Redesigning a minibinder against a Staphylococcus pathogenicity island protein

The surface that the binder covered on this Staphylococcus pathogenicity island protein offered two exposed strand edges, each beside a helix with hydrophobic side chains. The 73-residue minibinder paired its third and fourth strands with those edges and laid its two helices against one hydrophobic patch. All structures and shifts in binding described here were computed, not measured.

Target sequence: MDNRHLKNLIVDYIENNKGTSFVELESIFVREGYDYKGQVAFANAEYPNILYWSGWNQEAMDIIIELINDKVIDIEQCLEEVYLIDGKCLKYPLPKNNISDEKEYWIPIVFNSVKEAIK

Starting binder: SVIYRRGYIYIEKLENGFALIYLEEPEPDPLEVVELKNLDDIIEFLKEREEDEEDFERALSVLKDILEARKAQ

Each mutant was compared with the baseline, the best design up to that point. Residues are the binder's unless marked as the target's.

The first mutant changed Gly17 to Glu and Phe18 to Trp in strand 3. Gly17 had made a backbone hydrogen bond with target Ala45, and Phe18 had nestled among target Phe42, Tyr52, Ile68 and Ile75. Of the two designs, the better predicted binder was the baseline. Glu17 lost the bond and Trp18 only grazed the target, suggesting too little room for the larger pair.

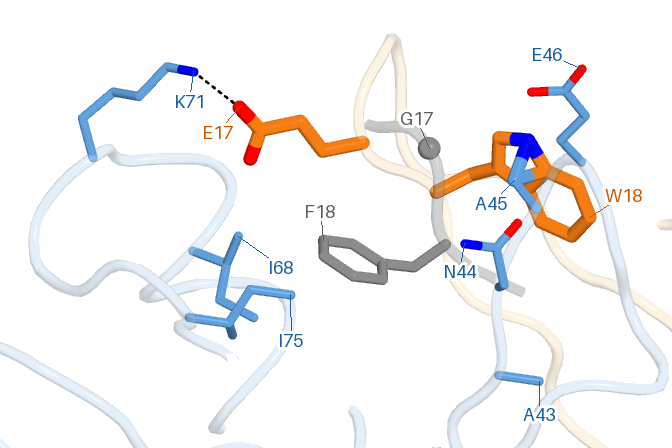
Gly17 to Glu and Phe18 to Trp near target Ala45, Ile68 and Ile75, with old side chains gray, new ones orange and target residues blue. In every panel, a dashed line is a polar contact in that particular model; the text counts only contacts that most of the models share.

Next, Phe18 to Leu came with Leu20 to Tyr; Leu20 had touched target Val40, Phe42, Met61 and Ile65. The model suggested little effect on recognition, so the baseline stayed. Tyr20 added hydrogen bonds to target Met61 and Asp62, while Leu18 no longer reached target Ile75, perhaps cancelling the gain.

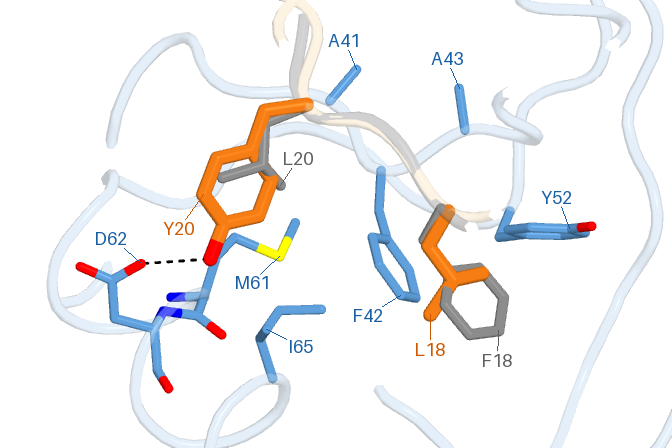
Phe18 to Leu and Leu20 to Tyr near target Phe42, Tyr52 and Asp62.

Glu32 to Val, in a loop, was evaluated with Arg70 to Ile, in helix 2. Glu32 had contacted target Lys91 and Tyr92, and Arg70 target Ile85. This mutant was predicted to bind about as strongly as the baseline and was set aside. Ile70 lost contact, but Val32 kept the backbone bond to target Lys91, which needs no particular side chain.

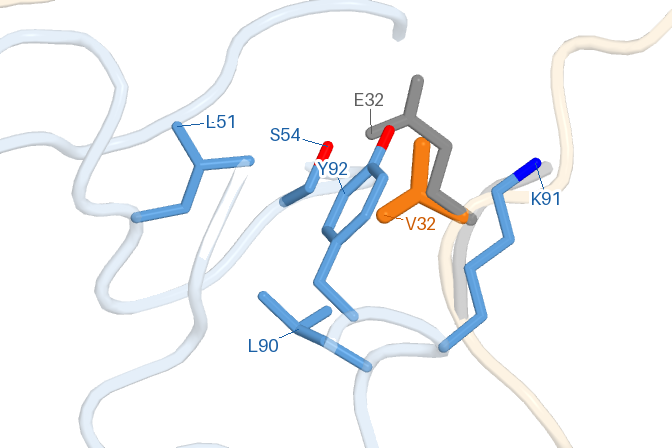
Glu32 to Val beside target Lys91 and Tyr92.

Glu35 to Trp and Ile42 to Lys replaced a strand 4 residue lying against target Lys88 and a helix 1 residue against target Leu84. The modelled complex appeared less stable than the baseline. Both contacts survived, but Leu36 lost target Leu84. Placing a charge in that hydrophobic cluster, or removing an acid beside a lysine, may have been costly.

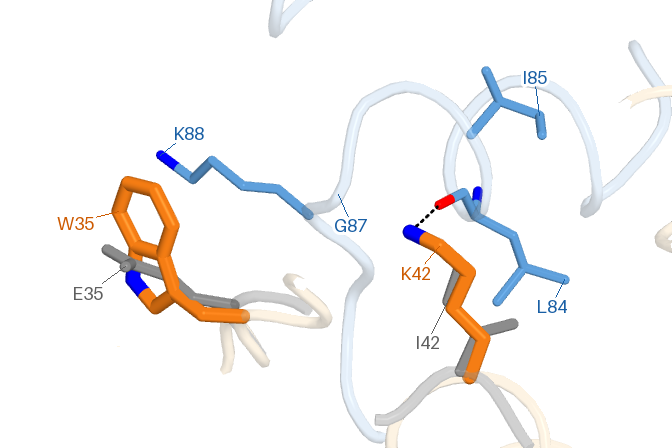
Glu35 to Trp and Ile42 to Lys near target Lys88 and Leu84.

Tyr22 to Lys, Leu31 to Phe and Ile66 to Leu came together. Tyr22 in strand 3 had touched target Val40 and Gln58, loop residue Leu31 had grazed target Lys91, and Ile66 in helix 2 had met target Glu81 and Ile85. Predicted binding was superior, making this the baseline. Lys22 kept both partners, Phe31 brushed target Ser54, and Leu66 traded target Ile85 for Val82. No single change could be credited.

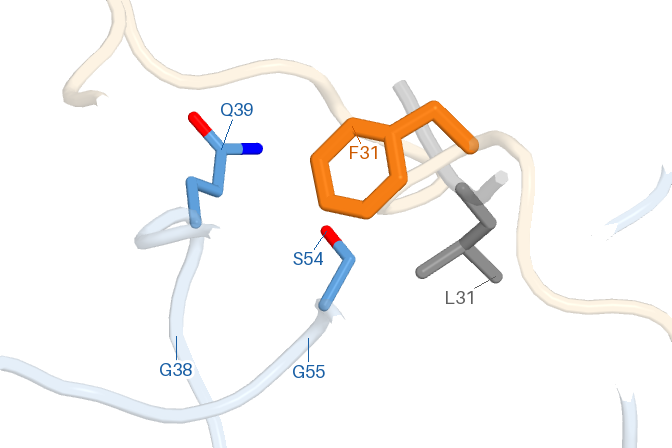
Leu31 to Phe near target Gln39 and Ser54.

Leu14 to Ile, Leu46 to Gln and Leu66 to Ala altered leucines resting, respectively, on target Ile65, Leu84, and Glu81 with Val82. The baseline was by far the better predicted binder. The mutant could not be placed reliably, so its contacts were unknown, though thinning several hydrophobic contacts at once was a plausible cause.

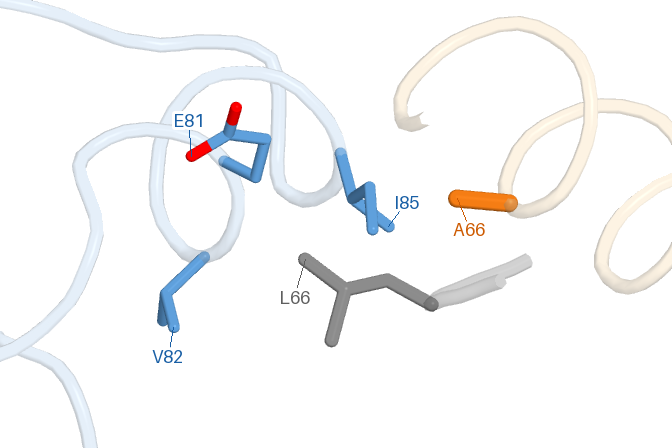
Leu66 to Ala near target Glu81, Val82 and Ile85.

Lys22 to Tyr and Leu66 to Ile restored starting residues, alongside Leu23 to Pro, where the leucine had touched target Gln39. The model suggested essentially unchanged recognition, and the baseline stood. Tyr22 lacked the hydrogen bond to target Gln58, Pro23 kept target Gln39, and Ile66 returned to target Ile85, apparently an even exchange.

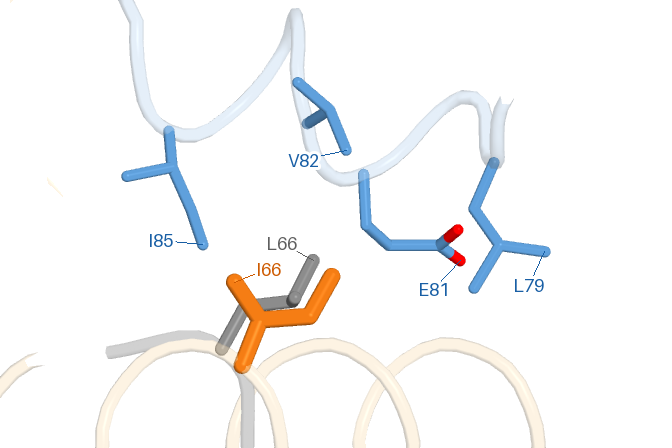
Leu66 to Ile near target Glu81, Val82 and Ile85.

Ile9 to Arg was evaluated with Leu63 to Val. Ile9 in strand 2 had no lasting partner, while Leu63 in helix 2 had leaned on target Ile85. This mutant was predicted to bind more strongly and became the baseline. Arg9 formed a salt bridge with target Glu104 and Val63 met target Glu81; either could have helped.

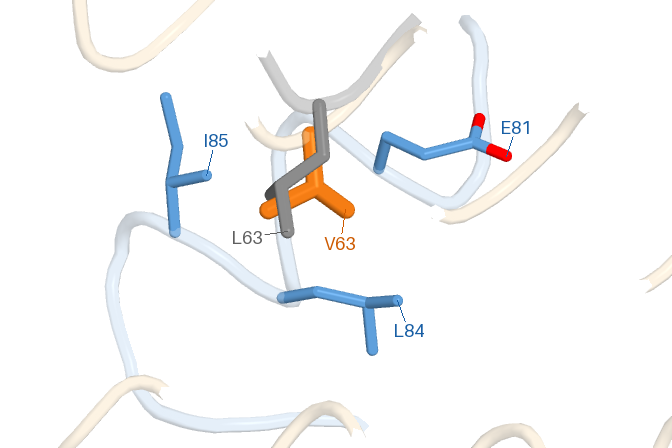
Leu63 to Val near target Glu81, Leu84 and Ile85.

Phe31 to Ser was paired with Ile42 to Val. Phe31 by now lay against target Gln39, Ala41 and Ser54, and Ile42 against target Leu84. The modelled complex appeared about as stable as the baseline, which was retained. Val42 held its contact, and Glu32 picked up target Ser54, possibly compensating for the missing ring.

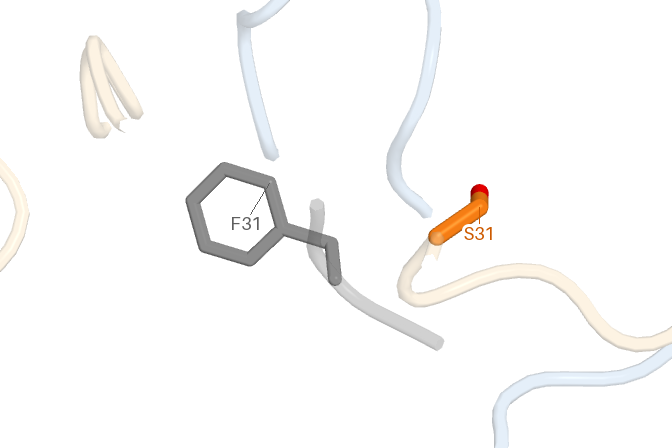
Phe31 to Ser, with the old binder laid onto the new pose.

Glu27 to His, Val33 to Met and Val34 to Leu altered strand 4 and the preceding loop. Glu27 had bonded to target Gln39, Val33 had touched target Ser54 and Leu90, and Val34 had paired with target Cys89. Expected binding was on par with the baseline, which stayed. Met33 added target Trp53 and Lys88 without evident benefit, perhaps because the preserved backbone bonds mattered more.

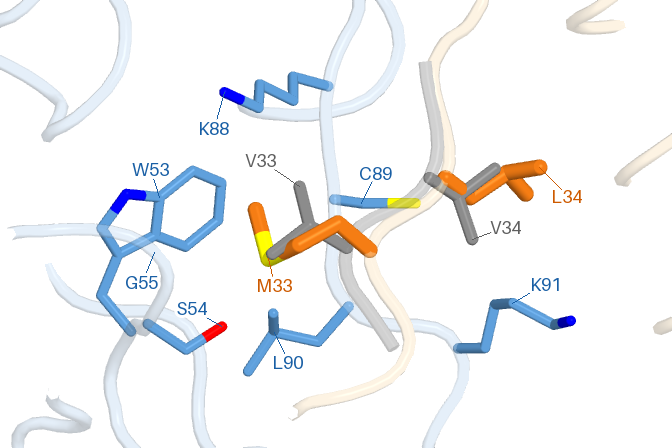
Val33 to Met and Val34 to Leu near target Trp53, Lys88 and Cys89.

Phe31 to Val, removing the ring from target Ser54 and its neighbours, came with Arg70 to Ile. Arg70 had touched target Ile85 and formed a salt bridge with target Asp86. The better predicted binder was the baseline. Ile70 lost that bridge, and the loop lost contacts with target Gln39. Ile70 had been tolerated before the bridge appeared, so context may have mattered.

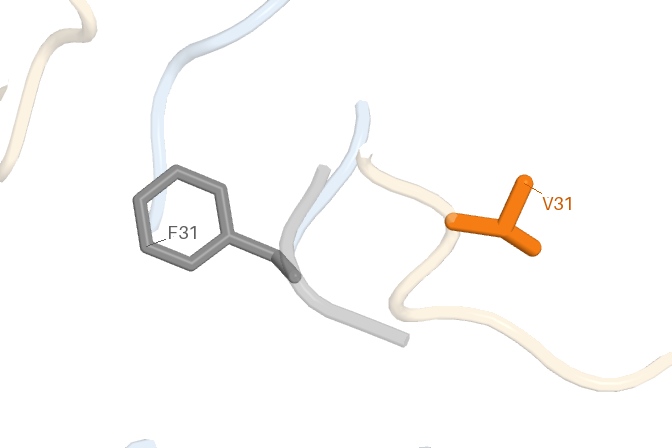
Phe31 to Val, with the old binder overlaid on the new pose.

Leu23 to Pro and Phe31 to Ser replaced two residues touching target Gln39. The model suggested enhanced recognition, and both were kept. Pro23 retained its contact, and Glu32 hydrogen-bonded to target Ser54 and Tyr92, although Arg9 lost its salt bridge. Each change had appeared in a neutral mutant, so they may have cooperated, with proline stiffening the start of the loop.

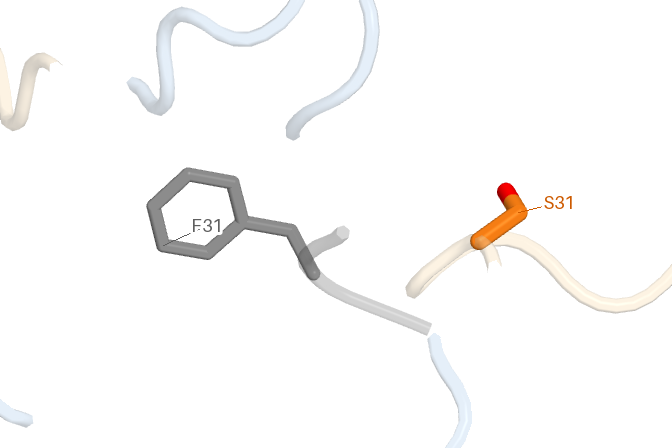
Phe31 to Ser, with the old binder superimposed on the new pose.

Leu20 to Asp and Glu27 to Asp followed. Leu20 had occupied the patch around target Phe42 and Met61, and Glu27 had bonded to target Gln39. This mutant was predicted to bind more weakly than the baseline. Neither aspartate held a contact and the binder shifted, probably because burying a carboxylate among hydrophobic residues is costly.

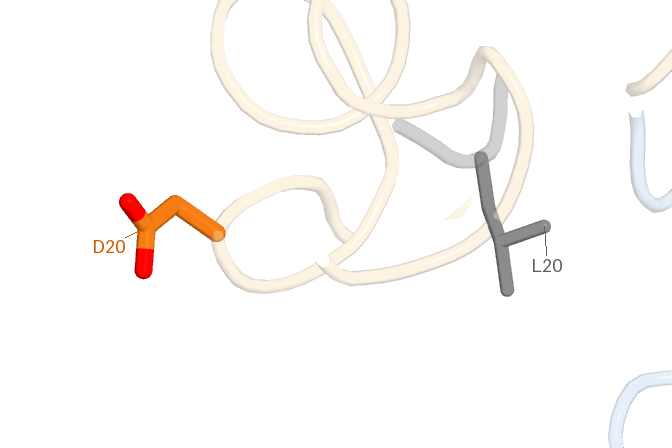
Leu20 to Asp, with the old binder laid onto the new pose.

Ser31 to Phe, Glu35 to Asp and Val63 to Leu changed residues that had, respectively, grazed target Lys91 and touched target Lys88 and Glu81. The modelled complex appeared less stable than the baseline. Phe31 took over target Ser54 as Glu32 lost its side-chain hydrogen bonds, the shorter Asp35 scarcely reached target Lys88, and Leu63 returned to target Ile85. Any of these could have contributed.

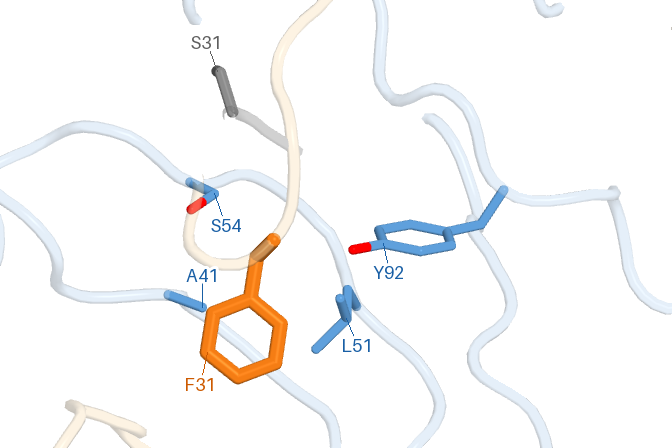
Ser31 to Phe near target Ala41, Leu51 and Ser54, with the old binder overlaid.

Glu12 to Phe was combined with Leu46 to Trp. Glu12 in strand 2 had brushed target Gln58, and Leu46 in helix 1 had rested on target Leu84. Predicted binding was far inferior to the baseline. Phe12 found no partner, while Trp46 touched target Glu81 and Leu84 and Leu66 lost target Val82. The bulky indole may have disturbed how the helices sat.

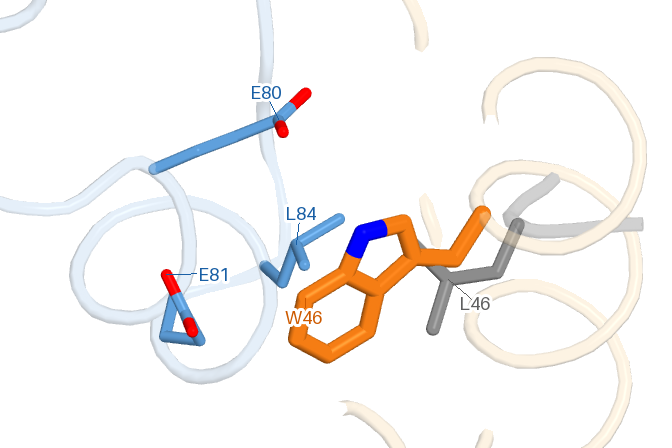
Leu46 to Trp near target Glu80, Glu81 and Leu84.

Arg6 to Val, in strand 1, and Arg70 to Trp replaced arginines that had formed salt bridges with target Glu104 and Asp86. The baseline was much the better predicted binder. Neither new residue held the target. Losing positive charge near these acids probably hurt, even though Arg9 regained target Glu104.

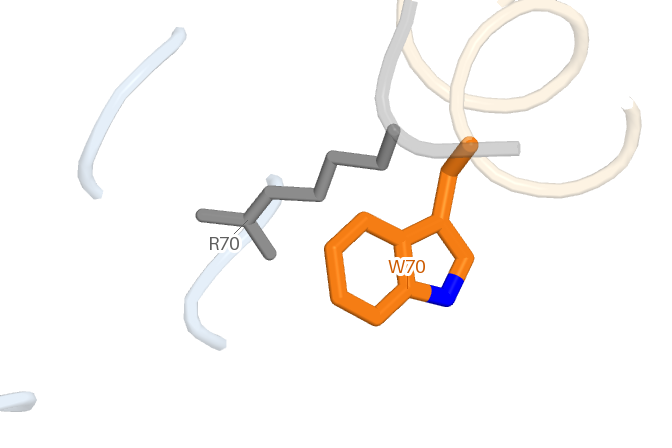
Arg70 to Trp, with the old binder laid onto the new pose.

Glu32 to Lys came with Asp52 to Ser. Glu32 had bonded to target Ser54, Lys91 and Tyr92, whereas loop residue Asp52 had no lasting partner. The model suggested enhanced recognition, and this became the baseline. Lys32 kept the backbone bond to target Lys91 and lay against target Tyr92, while Ser52 remained free. The contacts did not explain the gain; reduced negative charge was one possibility.

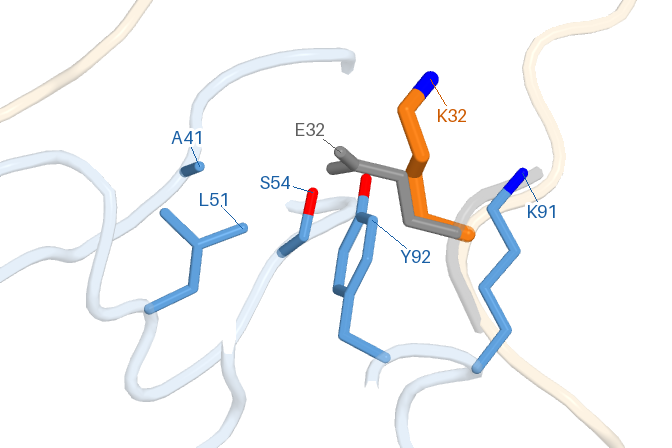
Glu32 to Lys near target Ser54, Lys91 and Tyr92.

Lys32 to Glu was evaluated with Leu66 to Ile. Lys32 had contacted target Lys91 and Tyr92, and Leu66 target Glu81, Val82 and Ile85. This mutant was predicted to bind more weakly than the baseline. Glu32 recovered its hydrogen bonds, but Ile66 missed target Val82 and Arg70 slipped off target Ile85. Charge or lost packing may have outweighed the extra bonds.

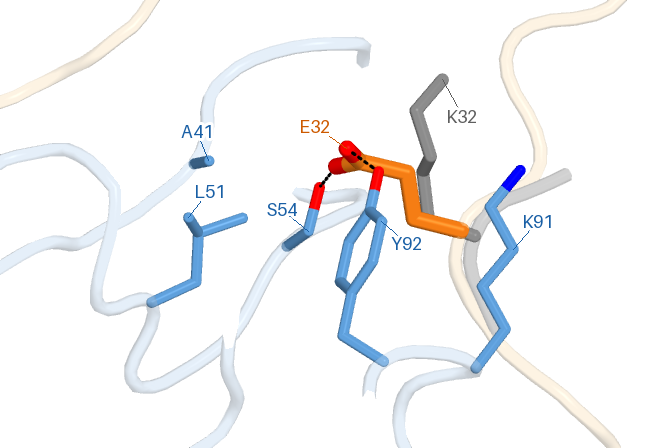
Lys32 to Glu near target Ser54, Lys91 and Tyr92.

The best design overall carried Arg9, Lys22, Pro23, Ser31, Lys32, Ser52, Val63 and Leu66. It was predicted to bind far better than the start, with a confidently modelled interface.

Final binder: SVIYRRGYRYIEKLENGFALIKPEEPEPDPSKVVELKNLDDIIEFLKEREESEEDFERALSVVKDLLEARKAQ

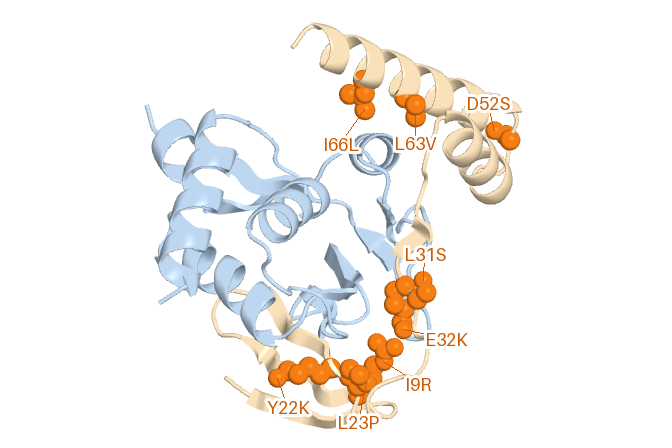
The final complex, with the target pale blue, the binder pale orange and side chains that differ from the start as orange spheres.

The predictions favored a binder that paired with both target edges, through the backbones of Gly17, Ala19 and Ile21 on one side and Lys32, Val34 and Leu36 on the other. Phe18 and Leu20 covered the hydrophobic patch around target Phe42, where leucine and tyrosine together also served. Ile42, Phe45, Leu46, Leu66 and Leu67 supplied nonpolar cover for target Leu84 and Ile85, flanked by Arg49 and Arg70 pairing with target Glu80 and Asp86. Around the loop, the preferred combination was proline at 23, a small serine at 31 and lysine at 32.

The predictions disfavored mutants with charge at 20 or 42, tryptophan at 18, 35, 46 or 70, glutamate in place of Gly17, or polar and small replacements for Leu46 and Leu66. Because every change came with others, these preferences applied most securely to the combinations tried.